# Design review: a minibinder for an Aureimonas phosphatase

This site posed a mixed chemical problem. Arginines and polar loops, which need partners to replace the water they lose on burial, lay alongside exposed aromatic and aliphatic side chains. The target was the DSP-PTPase phosphatase fused to NAD+ kinase domain-containing protein from Aureimonas, and the binder was a 65-residue design with two helices joined by a long loop.

Target sequence: MPALLGLTLLGGNLHEVGGGVIRAAQMSPADLASTIQAQGVRSILNLRGEHPDEAWWQEERAVAEANGVEYISVSLSARHKPDLTTMRHLAALMQGAPKPLLIHCLQGADRTGLASAIYELSQGQAAGEAADQLSLMFGHFPWLGNKTRAMDEAFADYSAADTTPSPAAASVAAR

Starting binder sequence: MKVDKEFLKKILDQIIERDAAMIAYGGTDPPELIEPPDYNNITEEQKKMLKELEKVFEELLEKNQ

Modelled complex:
């Protein structure tokens, strides 16, 4: 197990999303500190949730605090679709978080891809272009029965709800 | 489009290894920190190839539903 976990996932999977958002895999505390300083990071959105009994979470939080960076944890599964309420909350968090915002999960591919796609849609990107955040180039592979397909299905739900106006929703947006 | 087999193999091998790790932990995150590959230097031609591969997988998925 250790050999499978370590070697193929090195390198950070660090990419710009746009609008002041950067996406990545989970980093060591040293790499996180370096990235905060190099990119001027002001907030971190951890999509693995709070893990107060685990060293990685304690260390990440400590690095953020030491650098004056806001640390936000939201729990997503890479293999189960979040509901619309969760995705709308996530969108609001990312819009309101101080920028540059660094978002991550474990691999920086699936949960991070979903959050990145949601953010791009909120910034006015077309749904088809925003969905590119869930792609092979970031390590997202939702085929052949892979349960990470839940992320693609979640974004489809989110984009359909966000882009299909109702009379009430359209009236509020126009105000 | 020219298929870069070495690049494809590298990408797919990394995905397979990560999926195997997730399955070994019951589909949840492993307890230890894992640093992912850095894909920042993927060329525009390689990106186009990956997008064509995605279309193939989507077609296969649709035909088997």
């Amino acid at each position: 197990m250790p050999a499978l976990l370590g070697l193929t996932l090195l390198g950070g999977n660090l990419h710009e999303v746009g609008g002041g958002v950067i996406r990545a895999a989970q980093m060591s505390p040293a790499d996180l500190a370096s990235t905060i300083q190099a990119q001027g990071v002001r907030s971190i959105l951890n999509l693995r949730g709070e893990h107060p009994d685990e060293a990685w979470w304690q260390e990440e939080r400590a690095v953020a605090e030491a650098n004056g960076v806001e640390y936000i944890s939201v729990s997503l599964s890479a293999r189960h679709k979040p509901d619309l309420t969760t995705m709308r909350h996530l969108a609001a968090l990312m819009q309101g978080a101080p920028k540059p915002l660094l978002i991550h999960c474990l691999q920086g591919a699936d949960r991070t891809g979903l959050a990145s796609a949601i953010y791009e849609l909120s910034q006015g990107q077309a749904a088809g272009e925003a969905a590119d955040q869930l792609s092979l180039m970031f390590g997202h592979f939702p085929w052949l029965g892979n349960k990470t397909r839940a992320m693609d299905e979640a974004f489809a739900d989110y984009s359909a709800a966000d882009t299909t106006p109702s009379p009430a929703a359209a009236s509020v947006a126009a105000r | 489009m020219k298929v870069d087999k070495e690049f494809l193999k590298k990408i797919l091998d990394q995905i397979i290894e990560r999926d195997a790790a997730m399955i070994a932990y019951g589909g949840t995150d492993p307890p230890e920190l894992i640093e992912p590959p850095d894909y920042n230097n993927i060329t525009e031609e390689q990106k186009k190839m990956l997008k064509e591969l995605e279309k193939v997988f989507e077609e296969l998925l649709e035909k088997n539903q």

All structures and outcomes here were computed, so they are plausible predictions that no measurement has confirmed. Each mutant was built on and compared with the current lead, initially the starting binder.

## Helix 1

Y25E replaced a binder tyrosine that had no persistent contact with the target. Predicted binding was reduced, and the mutant could not be placed reliably on the target. The contacts did not explain this, although the ring may have supported the binder's own fold.

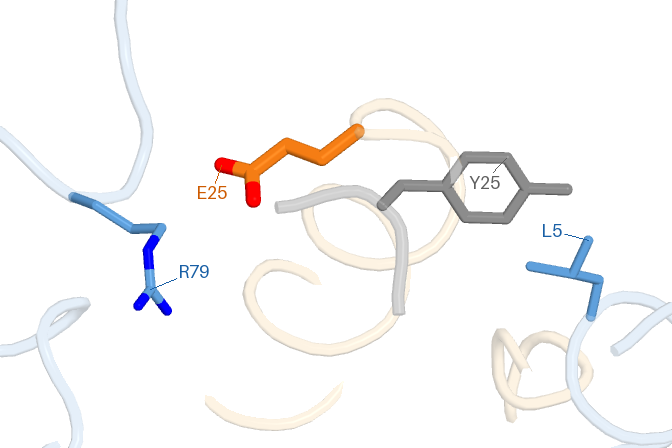
Y25E laid onto the earlier pose, with the old side chain in gray, the new one in orange and target L5 and R79 in blue. Here and below, any dashes link polar atoms that lie close in one sampled model; the text goes by what most predictions agree on, which may be fewer bonds.

R18E reversed the charge of a binder arginine that rested against target Q107 and hydrogen-bonded to the backbone of target G139. Predicted binding was essentially unchanged, and the mutation was not kept. The glutamate still touched Q107 but lost the hydrogen bond. The pose shifted, bringing binder D19 into a salt bridge with target R79 and binder L33 against target L106, which may have offset the loss.

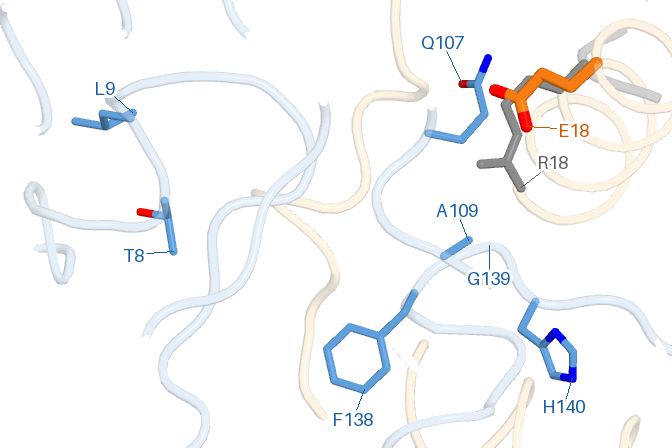
R18E with nearby target residues, including Q107, F138, G139 and H140.

E17Y put an aromatic ring in place of a binder glutamate that made no lasting contact with the target. The mutant ranked worse. Its bound position was uncertain, leaving no dependable contacts to interpret.

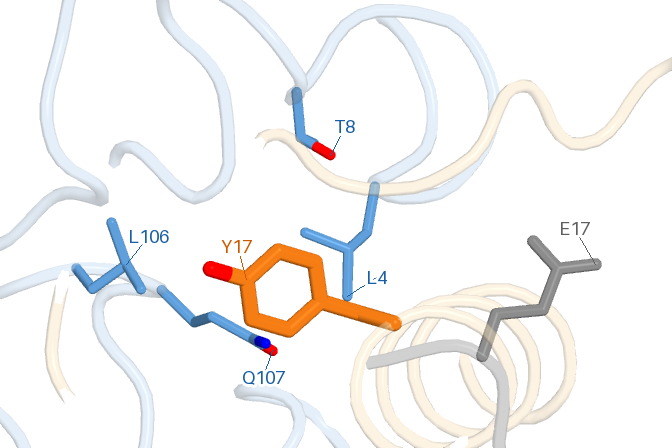
E17Y with target L4, T8, L106 and Q107.

E17L gave the same glutamate position an aliphatic side chain. Computed binding went down, again without a well-defined pose. Both substitutions removed a charge and added nonpolar surface, so the glutamate may have helped keep this part of the helix facing solvent. The starting binder remained the current lead.

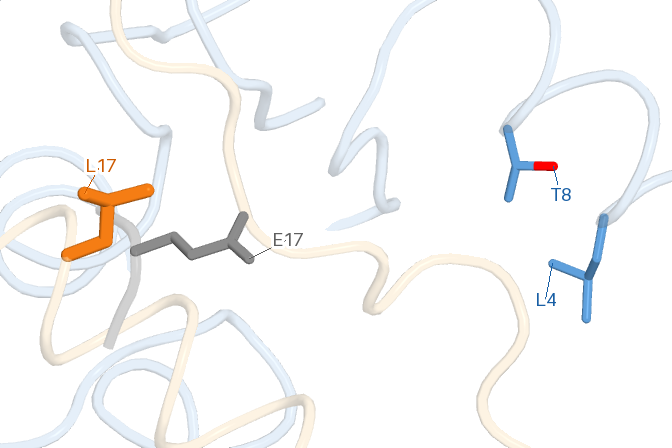
E17L with target T8 and L4.

## The end of helix 2 and the middle of the loop

L61Y changed a leucine near the end of binder helix 2 that only grazed target W143 and R149. Predicted affinity rose, and the mutant became the current lead. The tyrosine settled against both residues, probably because its broad ring could cover an indole and an arginine that leucine scarcely reached. This apparently outweighed the loss of packing between binder I42 and target M137, and between binder E58 and target W143.

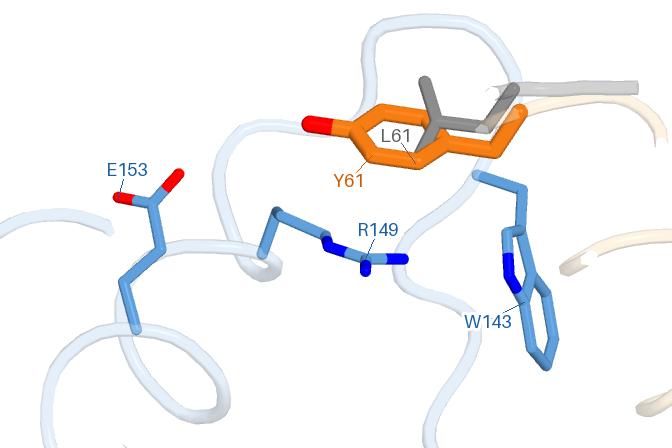
L61Y with target W143, R149 and E153.

P36Q replaced a proline in the binder loop that lay against target G12 and A25. Predicted binding was improved, and the mutation joined L61Y in the current lead. The glutamine hydrogen-bonded to the backbone of target G11, something proline has no donor to do. Elsewhere, binder Q14 and L33 engaged target Q107, binder D19 switched from target N146 to R79, and binder L12 left target F141. The gain could have come from the new bond, a freer loop or this wider adjustment.

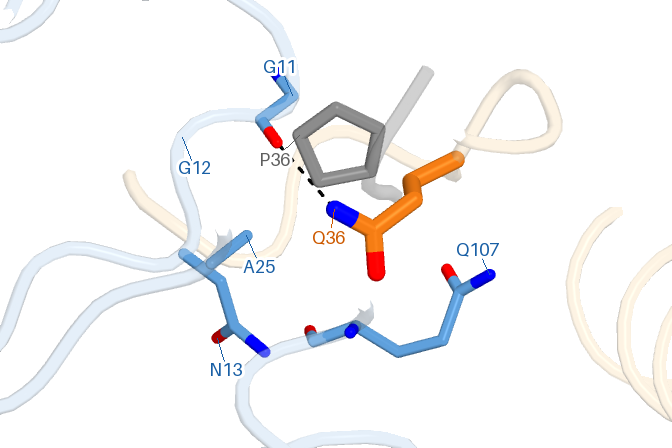
P36Q with target G11, G12, N13, A25 and Q107.

E58D shortened an acidic side chain on binder helix 2 that hydrogen-bonded to target W143 and formed a salt bridge with target R149. The result was weaker predicted binding. Aspartate kept the bond to W143 but lost the salt bridge, suggesting that glutamate's extra methylene was needed to serve both partners. A new hydrogen bond from binder Y61 to R149 did not appear to compensate.

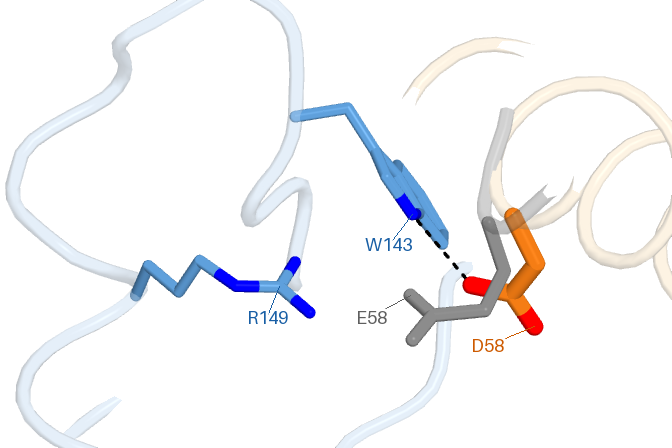
E58D with target W143 and R149.

## Along the loop

I34N made a polar residue of a binder isoleucine that lightly brushed target Q107. Predicted affinity fell. The asparagine found no regular partner on the target, and binder Q14 lost its hydrogen bond to Q107. Since the isoleucine had made so little direct contact, its branched, nonpolar side chain may have served mainly to shape the loop.

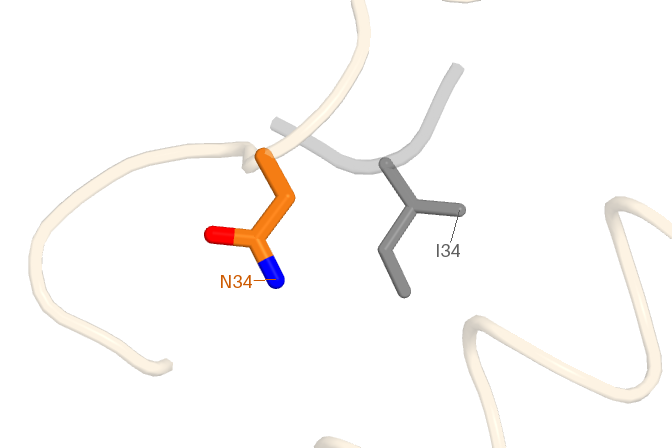
I34N with the old binder laid onto the new pose and no target residue close enough to be drawn.

Y39N exchanged a binder tyrosine, nestled among target N13, M137, F138 and G139, for a small amide. This mutant ranked worse than the current lead. The asparagine hydrogen-bonded to target N13, H15 and the backbone of M137, but the ring's broad packing was gone. Hydrogen bonds at an interface largely replace bonds to water, so they probably returned less than the buried ring had provided.

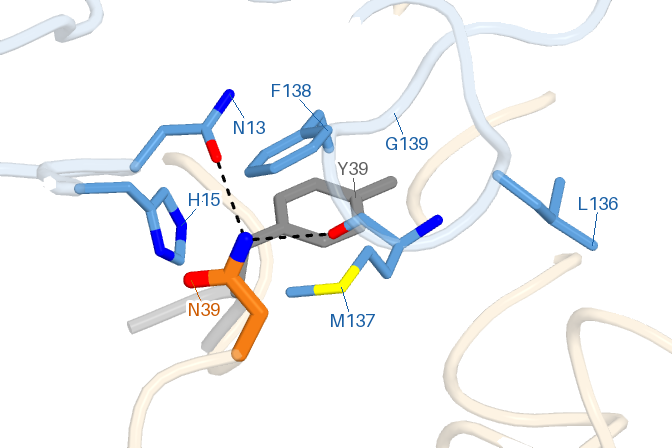
Y39N with target N13, H15 and L136 through G139.

D38Y introduced a ring at a binder aspartate that had only marginal contact with target L10. Computed binding went down, so the current lead still carried just L61Y and P36Q. The tyrosine made no sustained target contact, while binder R18 lost a salt bridge to target D110 and binder L33 moved from target L106 to Q26 and M27. The ring may have disturbed the loop without finding a surface to cover.

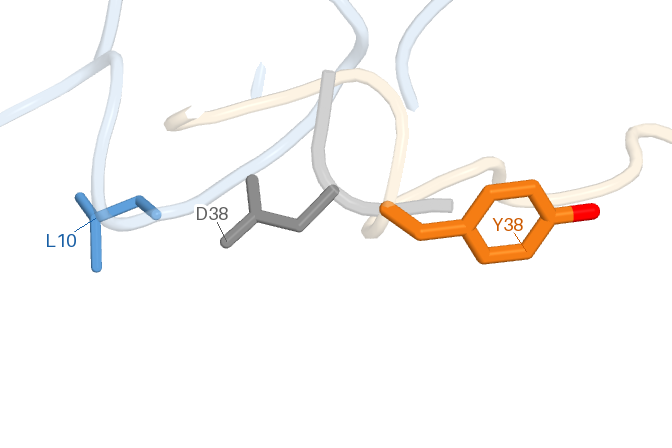
D38Y with target L10.

## The contact faces of the helices

D19V removed the helix 1 carboxylate that formed a salt bridge with target R79 in the current lead. Predicted binding was greatly reduced, and no trustworthy pose emerged. In other models binder D19 paired with target R79 or N146, and valine could reproduce neither interaction. Loss of this polar anchor was a likely cause, perhaps compounded by valine's modest helix propensity.

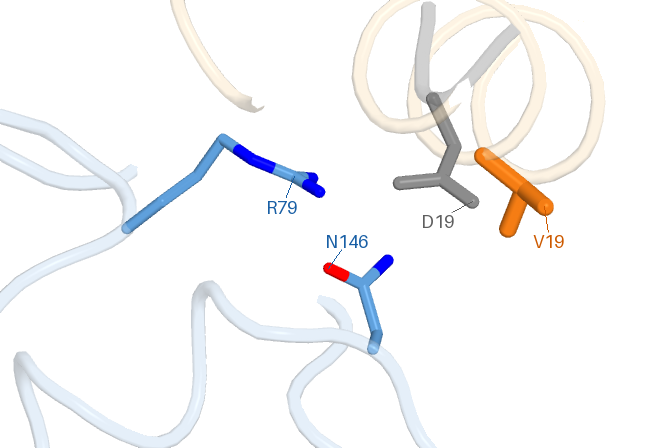
D19V laid onto the earlier pose, with target R79 and N146.

L53M lengthened a leucine on binder helix 2 that just reached target L136. The mutant ranked worse. Methionine made fuller contact with L136, while binder D19 traded target R79 for N146. These changes offered no clear explanation, though the cost of holding a more flexible side chain still may have exceeded the gain in packing.

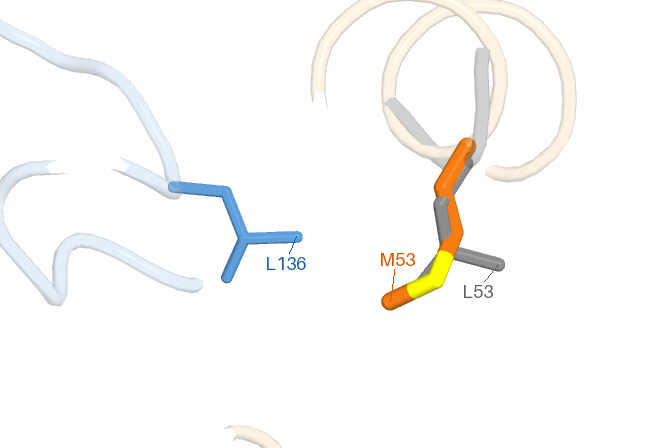
L53M with target L136.

F57Q placed an amide where a helix 2 phenylalanine had sat against target F141, W143 and L144. Predicted affinity fell sharply, and the current lead was retained. The glutamine touched only W143, and binder Q14 and L33 lost their contacts with target Q107. Most likely, a narrow polar side chain could not cover the hydrophobic cluster that the ring had spanned.

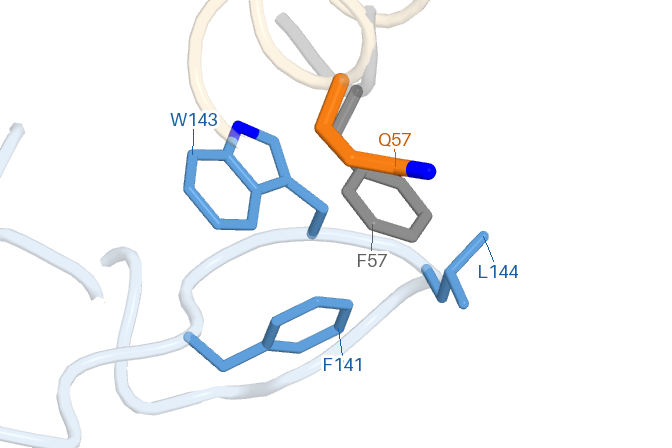
F57Q with target F141, W143 and L144.

## Loop side chains near target M137 and Q107

Y39F removed the hydroxyl from the binder ring that lay among target N13, M137, F138 and G139. Predicted binding was stronger, and the mutation was added to the current lead. Phenylalanine kept the same neighbours, suggesting that the hydroxyl had cost more to accommodate than it returned. Distant changes may also have mattered: binder L12 and M22 gained contact with target F141 and L106, respectively, and binder D19 returned from target R79 to N146. Binder Q14 lost its bond to target Q107, as did binder R18 its salt bridge to target D110.

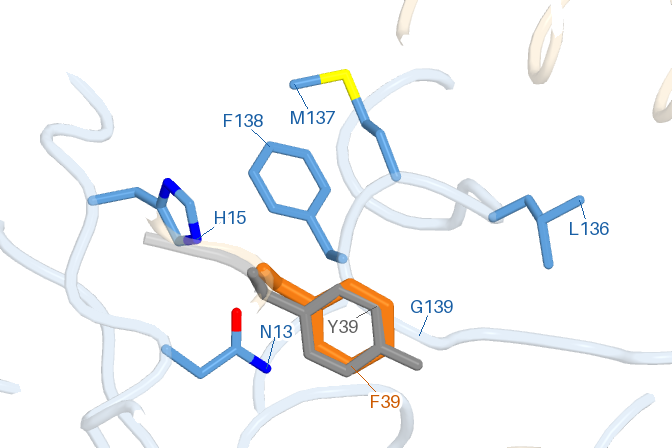
Y39F with target N13, H15 and L136 through G139.

I34A trimmed the binder isoleucine whose backbone, in the current lead, hydrogen-bonded to target Q107. Computed binding dropped. The alanine had no consistent target contact, binder Q36 lost a hydrogen bond to Q107, and binder M22 came away from target L106. Alanine has the same backbone groups as isoleucine, so this result, like I34N, suggested that the larger nonpolar side chain helped position the loop.

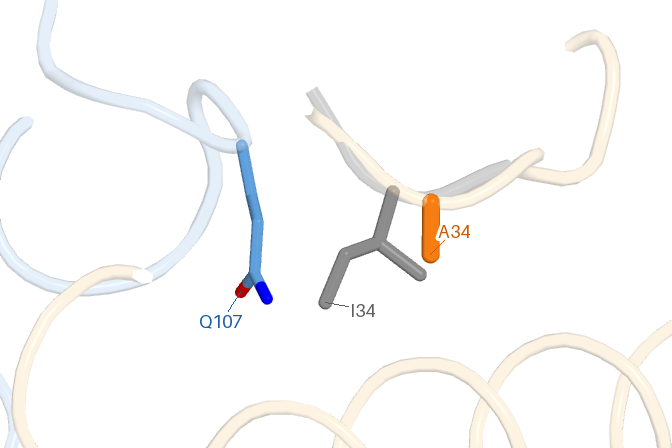
I34A with target Q107.

F39W enlarged the binder ring seated against target N13, M137, F138 and G139. Predicted binding was weaker, and phenylalanine was kept. Tryptophan touched the same residues, but binder L12, D19 and M22 lost their respective contacts with target F141, N146 and L106, with M22 moving to target R79. The bulkier indole may have fitted only by shifting helix 1.

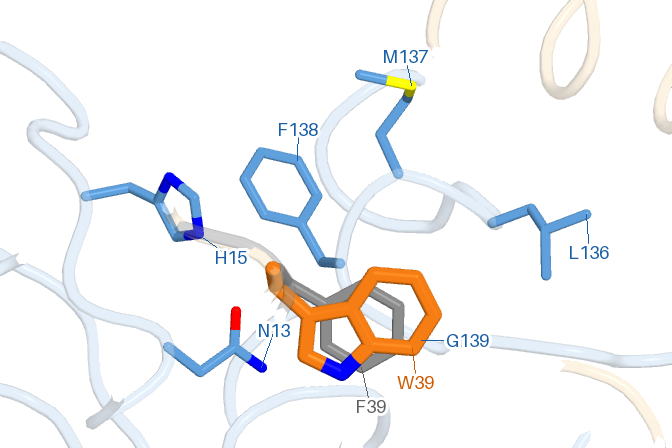
F39W with target N13, H15 and L136 through G139.

## The whole interface

The best design of the series carried P36Q, Y39F and L61Y. It ranked far better than the starting binder, and its interface was predicted with confidence.

Final binder sequence: MKVDKEFLKKILDQIIERDAAMIAYGGTDPPELIEQPDFNNITEEQKKMLKELEKVFEELYEKNQ

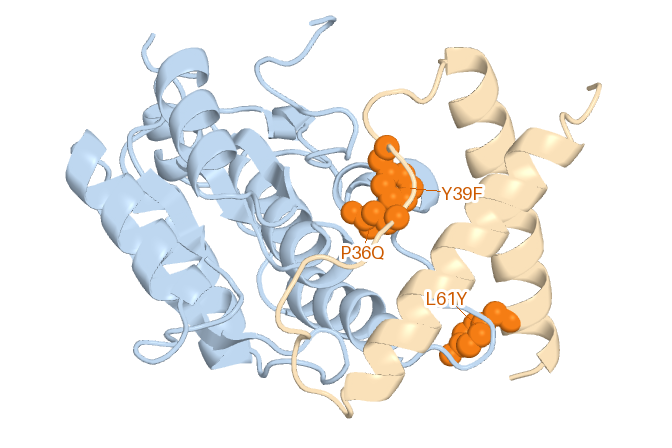
The final complex, with the target in pale blue, the binder in pale orange and the side chains changed by P36Q, Y39F and L61Y as orange spheres.

The predictions favored aromatic rings where the target offered a surface to receive them. Binder F57 spanned target F141, W143 and L144, and binder Y61 extended that cover over target W143 and R149. At binder position 39, beside target N13 and M137 through G139, phenylalanine was preferred to tyrosine, tryptophan and asparagine.

Around these rings, the favored polar residues on the binder were aspartate at 19 for target N146 or R79, glutamate at 58 to reach both target W143 and R149, and glutamine at 36, which bonded to target Q107 in the final model. Binder D29 formed salt bridges with target R48 and R111, and binder L50 and E54 lay against target L136, but these positions were never varied.

The predictions argued against replacing the ring at binder position 39 or 57 with an amide, putting valine at 19, shortening the acid at 58 or using methionine at 53. They also favored keeping binder E17, Y25, I34 and D38, whose side chains made little or no contact with the target but where every substitution tried reduced predicted binding.